User: The target is a bacterial thioesterase domain-containing protein.

Target sequence: MIKISVLDFLKKMIAGTLTSDITSMKYPTAISKTLKMKIIEIEYGKATVEIEADDEIHGNQQGTVHGGLLCELADAAIGTAHSTVIGENESFTSLEFKINFFRPVWKDSLRAIAKPVQSGKTITVYNCEIKSSDGKTIALASSTVMTLRGEKAIGR

Starting minibinder: HSLSVAEKVLIALDEFSNEFGLFSDDDVDQVTIHFGFADDGDDYDYVTVKDKDGNELRIYIPR

Predicted complex (target, then binder):
């Protein structure tokens, strides 16, 4: 087994070229399997996560995709993006998550595109745009993430 | 077992609907979650919901 960086692992996973490679974090996550979220693009500090949204599965009482699903998708993209920049003895936690909703969705392929806005030693701020298959912005999220080190990283 | 982002949002939207009679998530403009940090003594997260009519509610969720 060859231990590689999270970034290199995710690149191989997307390309379908994983063999015996391992990394410091577990992929895919349990929630990504349950919601059928896929990491489709990855770069240092950046991630795109896709879901096939369906109002019959994810719907609210008005028959559109629930805002909670959009929040979960954006949070997954941000967490994936941040996992590529932290070291193997580091973890992270969210301090704040904010989302604005612009358009309803019934049934579509949605992409959450996470990018850093400001990166410090401990605090990184992300934006995450959720787009429909035709390129319209469904929602815009931002999050403040804190990197944890040493004993604070343990058990998180 | 901590609540997911989606679970926290669902709780907050339910409380918002009970307060303002909101029947659809489509009327919601913004949701903000402030996560409590264990070392600062906070025992809960809080979620702020704003709708397109300017109604706003802060919902506290125990950790």
């Amino acid at each position: 087994m060859i231990k590689i960086s999270v970034l290199d692992f995710l690149k191989k996973m997307i390309a379908g070229t994983l063999t015996s490679d391992i990394t410091s974090m577990k992929y895919p996550t349990a929630i990504s399997k349950t919601l059928k979220m896929k990491i489709i693009e990855i770069e240092y500090g950046k991630a795109t996560v896709e879901i096939e949204a369906d109002d019959e599965i994810h719907g609210n009482q008005q028959g559109t995709v629930h805002g909670g699903l959009l929040c979960e998708l954006a949070d997954a993209a941000i967490g994936t993006a941040h996992s590529t920049v932290i070291g193997e003895n580091e973890s992270f936690t969210s301090l704040e998550f904010k989302i604005n909703f612009f358009r309803p969705v019934w049934k579509d392929s949605l992409r959450a595109i996470a990018k850093p806005v400001q990166s410090g030693k401990t605090i990184t701020v992300y934006n995450c745009e959720i787009k429909s298959s035709d390129g319209k912005t469904i929602a815009l999220a931002s999050s403040t993430v804190m990197t944890l080190r040493g004993e604070k990283a343990i058990g998180r | 077992h901590s609540l997911s982002v989606a679970e926290k949002v669902l709780i907050a939207l339910d409380e918002f609907s009970n307060e303002f009679g909101l029947f659809s998530d489509d009327d919601v403009d913004q949701v903000t979650i402030h996560f409590g940090f264990a070392d600062d003594g906070d025992d809960y997260d809080y979620v702020t919901v704003k709708d397109k009519d300017g109604n706003e509610l802060r919902i506290y969720i125990p950790r």

All structures and binding outcomes here are computational estimates, not measurements.

What does V5L/A38P do to the binder in the first round?

Reply: Predicted binding is essentially unchanged. In the binder's first helix, Leu5 keeps valine's contacts with target Cys71 and Asp75 and also reaches Phe97, while loop residue Pro38 only grazes target Arg156. The starting design remains the incumbent.

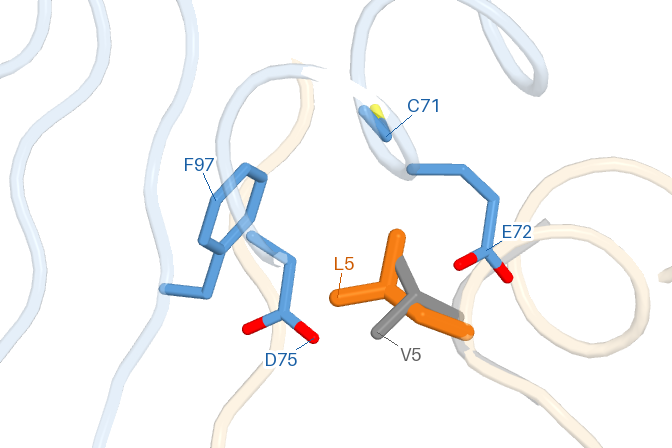
V5L beside target Cys71, Glu72, Asp75 and Phe97, with the old side chain gray, the new one orange and target residues blue. Only one of the repeated predictions is pictured each time, with dashes for its possible hydrogen bonds; the text goes by what most predictions agree on, which may be fewer bonds.

User: What about D25A/D29V?

Reply: The model sees little difference, so neither substitution is kept. Binder loop residue 25 gives up packing on target Asn60 and His66, and its hydrogen bond to the latter. In the binder's first strand, residue 29 still bonds to target Phe101 through the backbone, which may explain its tolerance.

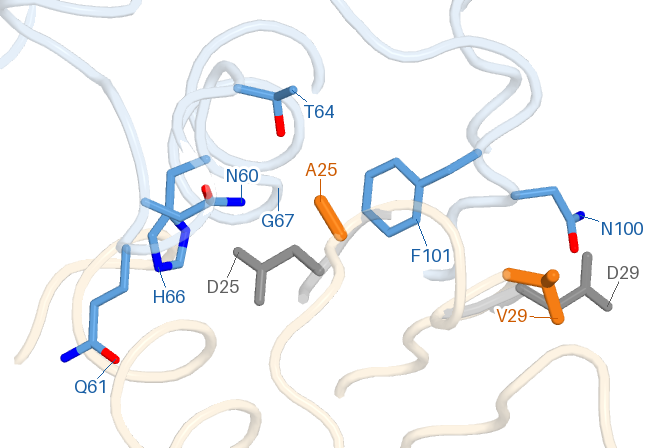
D25A/D29V near target Asn60, His66 and Phe101.

User: And V5E/A6G/F23I?

Reply: This variant is far less likely to bind, by the model, and is dropped. It has no reliable pose. Glutamate at binder position 5 might be repelled by target Asp75, and glycine could loosen the helix where Ala6 meets target Glu72. The replaced loop residue Phe23 makes only glancing contact.

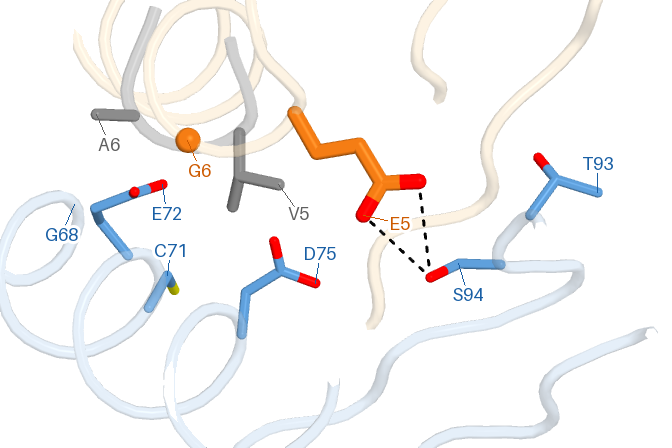
V5E/A6G near target Cys71, Glu72 and Asp75.

User: How does F23Q/D26F fare?

Reply: Predicted binding stays level, and the incumbent stands. In the binder's loop, Gln23 gains a backbone hydrogen bond to target Gln62, while Phe26 trades aspartate's bond to target Thr64 for packing against Pro104. Gains and losses may cancel.

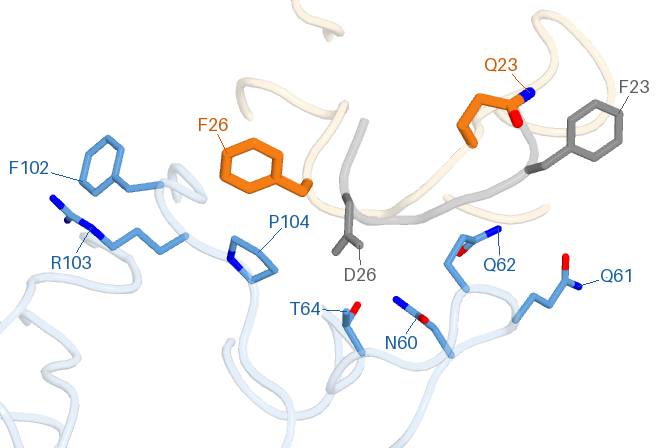
F23Q/D26F near target Gln62, Thr64 and Pro104.

User: What happens with V9I/D26E?

Reply: The pair is predicted to weaken binding and is set aside. No dependable pose emerges. The binder's helical Val9 lies against target Gly68 and Cys71, where isoleucine may be too bulky, and lengthening Asp26 could disturb its bond to target Thr64.

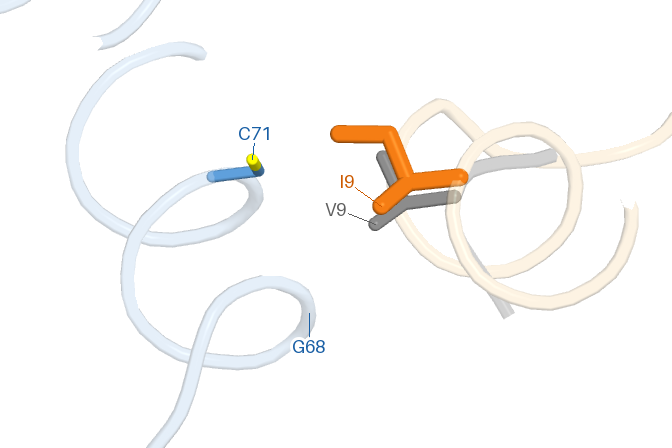
V9I beside target Gly68 and Cys71.

User: What about L10Y/L13M/F37A?

Reply: These substitutions are predicted to improve binding, giving a new incumbent. On the binder helix, Tyr10 keeps leucine's contact with target His66, and Met13 reaches target Phe101, whereas Leu13 merely brushes His66. Loop residue Ala37 loses phenylalanine's packing against target Thr93, Met146 and Leu148. Better helix packing may outweigh that loss, but no substitution is isolated.

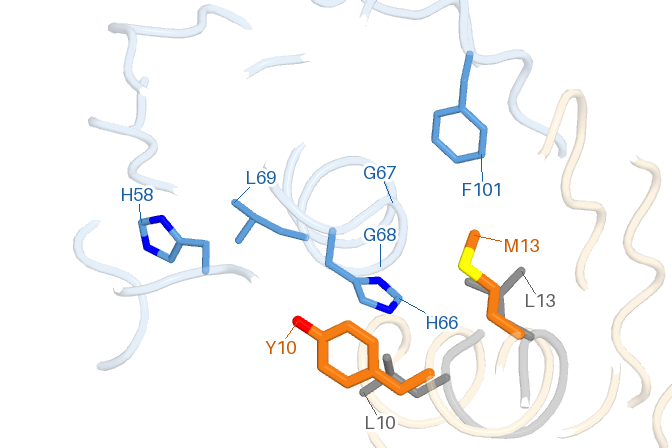
L10Y/L13M near target His66, Gly68 and Phe101.

User: On that background, what does V9F/V31L do?

Reply: It is predicted to impair binding and is not retained. Binder Phe9 adds target Gly67 and Phe101 to its contacts, while strand residue 31 shifts its packing from target Phe101 to Ile99. Binder Met13 also loses Phe101, suggesting that the added bulk displaces useful packing.

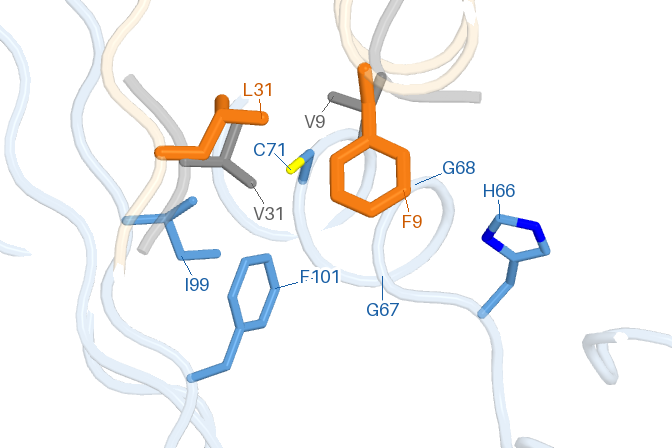
V9F/V31L near target Gly67, Cys71, Ile99 and Phe101.

User: And D25Q/V28A/F35V?

Reply: Binding becomes much less likely, by the model, so the incumbent stays. The variant cannot be placed with confidence. Shrinking binder loop residue Val28 and strand residue Phe35 probably removes packing against target Phe101 and Ser94 through Phe97, respectively. Binder Asp25's hydrogen bond to the target's Gly67 backbone may also go.

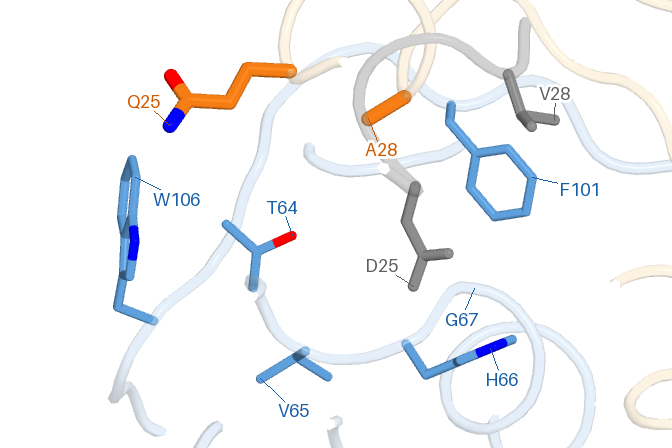
D25Q/V28A laid onto the earlier design's pose, near target His66, Gly67 and Phe101.

User: What comes of D29V/T32Q?

Reply: This pair is predicted to strengthen binding and is carried forward. On the binder strand, Gln32 retains threonine's packing against target Glu96 and Lys98 and adds a hydrogen bond to Glu96, although binder His34 loses its own. Val29 preserves the backbone pairing with target Phe101. Glutamine's reach and valine's preference for strands could both contribute.

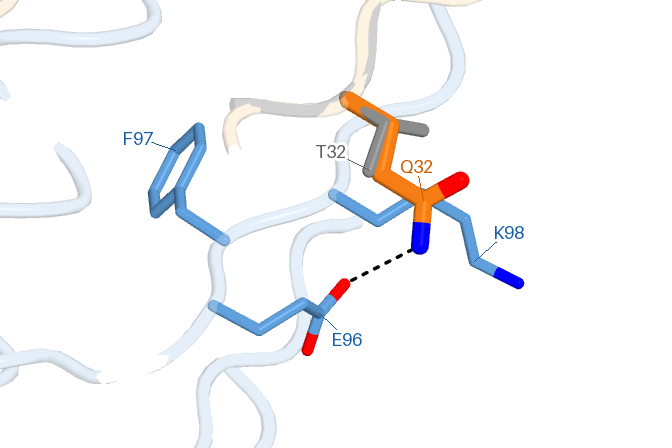
T32Q beside target Glu96, Phe97 and Lys98.

User: How about F23P/H34N?

Reply: No clear change in binding is predicted, and the incumbent holds. Binder Pro23 loses a backbone hydrogen bond to target Gln62, and strand residue Asn34 only skims target Glu96, where histidine packs. Binder Asp26 and Gln32 also lose hydrogen bonds. The contacts do not explain why this costs so little.

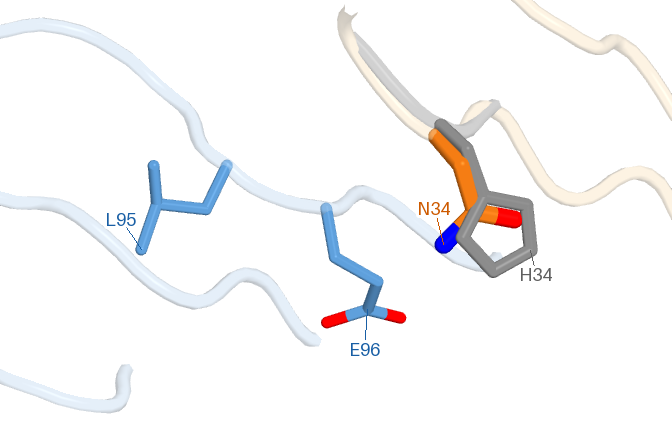
H34N beside target Leu95 and Glu96.

User: What does V5T/D26E do?

Reply: Weaker binding is predicted, so both are discarded. Binder Thr5 adds a hydrogen bond to target Asp75 but stops packing against Glu72. Binder Glu26 exchanges a bond to target Thr64 for packing against Thr64 and Pro104. The new bond may not repay burying a hydroxyl, though either substitution could be responsible.

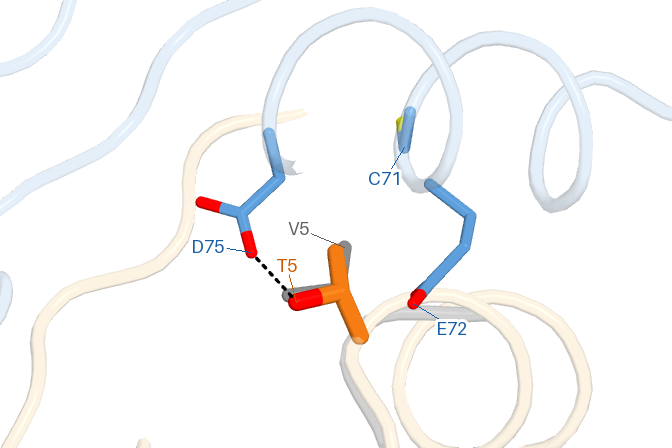
V5T beside target Cys71, Glu72 and Asp75.

User: And V9I/S24D?

Reply: This is predicted to impair binding severely and is rejected. No trustworthy pose shows what becomes of binder Ser24's loop contact with target Gln62. Both variants containing Ile9 lack such a pose, suggesting limited room against target Gly68 and Cys71, although V9I never appears alone.

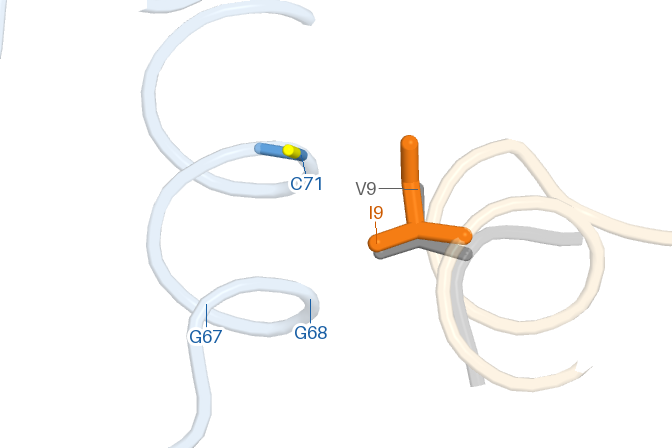
V9I beside target Gly67, Gly68 and Cys71.

User: What about M13F/Q32Y?

Reply: By the model, this design is more likely to bind, and it becomes the incumbent. Binder Phe13 keeps methionine's current contact with target His66 and adds Gly67. Tyr32, like glutamine, hydrogen-bonds to target Glu96 and lies against Glu96 and Lys98, while binder Val31 gains target Cys71. The rings may offer broader packing surfaces, but their contributions cannot be separated.

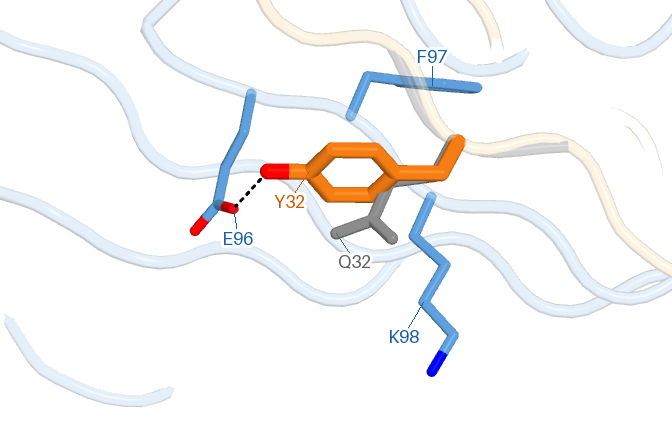
Q32Y beside target Glu96, Phe97 and Lys98.

User: How does Y10Q/Q30H turn out?

Reply: It is predicted to weaken binding, leaving the incumbent in place. Binder Gln10 touches target Thr64 instead of His66 and Gly68. On the binder strand, His30 keeps glutamine's contacts with target Lys98 and Asn100 and adds a hydrogen bond to the Ile99 backbone. Losing tyrosine's packing plausibly outweighs that gain.

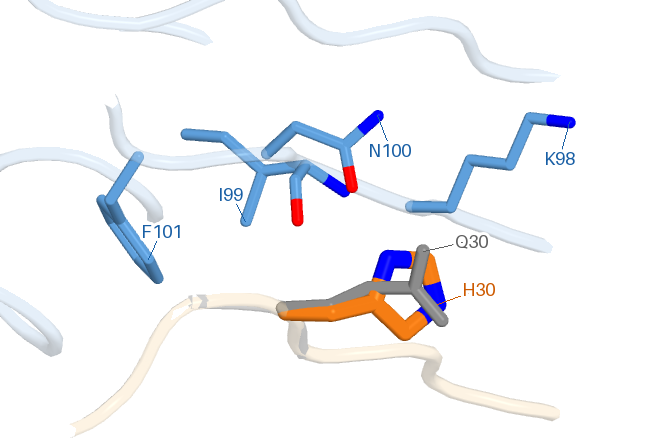
Q30H beside target Lys98, Ile99 and Asn100.

User: What happens with F13K/D25E/V31A?

Reply: Predicted binding falls sharply, and the variant is dropped. Without a credible pose, the reasons are tentative. Binder Lys13 puts a charge where a ring meets target His66 and Gly67, Glu25 may disrupt a bond to target Asn60, and Ala31 probably leaves a gap beside target Cys71 and Phe101.

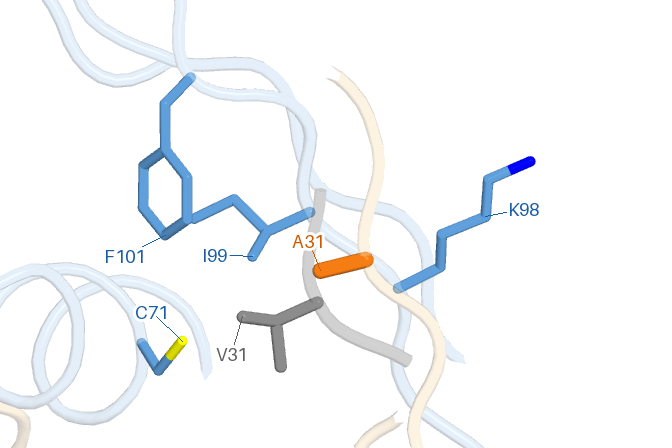
V31A laid onto the earlier design's pose, near target Cys71, Ile99 and Phe101.

User: And Y32I/I33M?

Reply: The model makes this variant less likely to bind, so it is not adopted. Binder Ile32 still touches target Lys98 but loses Glu96, having no hydroxyl to bond with it. Its strand neighbour Met33 keeps isoleucine's backbone pairing and packing with target Phe97, while binder Val31 loses target Cys71. Either loss could matter.

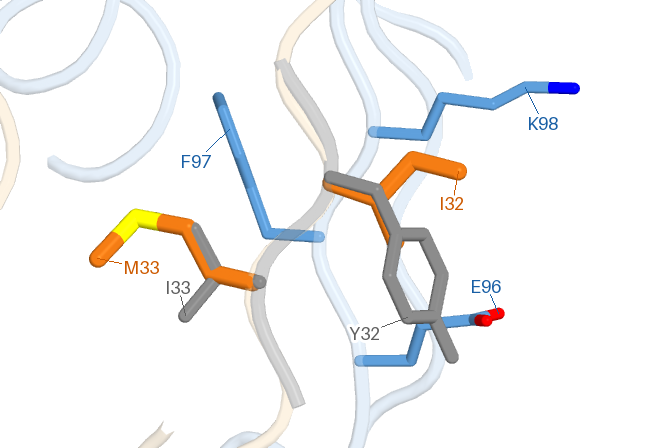
Y32I/I33M beside target Glu96, Phe97 and Lys98.

User: Which design is best overall, and what does this target want?

Reply: The incumbent carrying L10Y/L13F/D29V/T32Y/F37A is predicted to bind far better than the start, with a confidently modelled interface.

Final sequence: HSLSVAEKVYIAFDEFSNEFGLFSDDDVVQVYIHFGAADDGDDYDYVTVKDKDGNELRIYIPR

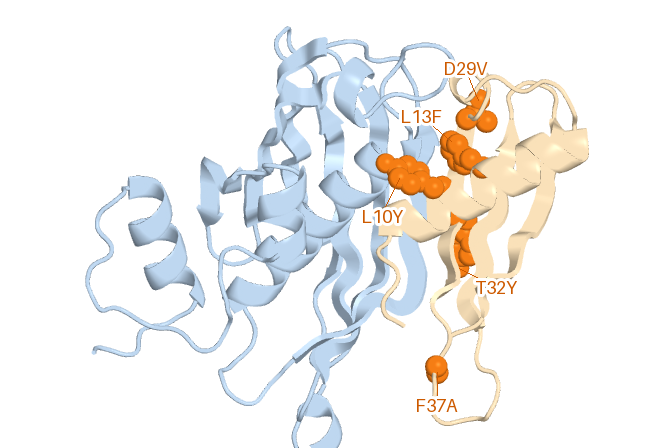
The final complex, with the target pale blue, the binder pale orange and side chains that differ from the start as orange spheres.

The predictions favor a binder strand whose positions 29, 31, 33 and 35 pair backbone to backbone with target Phe101, Ile99, Phe97 and Leu95. Binder Val28, Val31, Ile33 and Phe35 supply hydrophobic packing, while position 32 suits a side chain, such as tyrosine, that can both pack and hydrogen-bond with target Glu96.

On the binder helix, they favor compact nonpolar residues at 5, 6 and 9, facing target Gly68, Cys71, Glu72 and Asp75, with leucine tolerated at 5. Aromatic residues suit binder positions 10 and 13, beside target His66. The binder loop at 23 to 26 accepts several changes, and packing from position 37 appears dispensable.

Because the substitutions come in groups, the cautions are inferences. The predictions argue against enlarging binder Val9, making position 5 polar or acidic, replacing the rings at 10 and 13 with flexible polar or charged side chains, placing glutamate at 26, and shrinking Val28, Val31 or Phe35.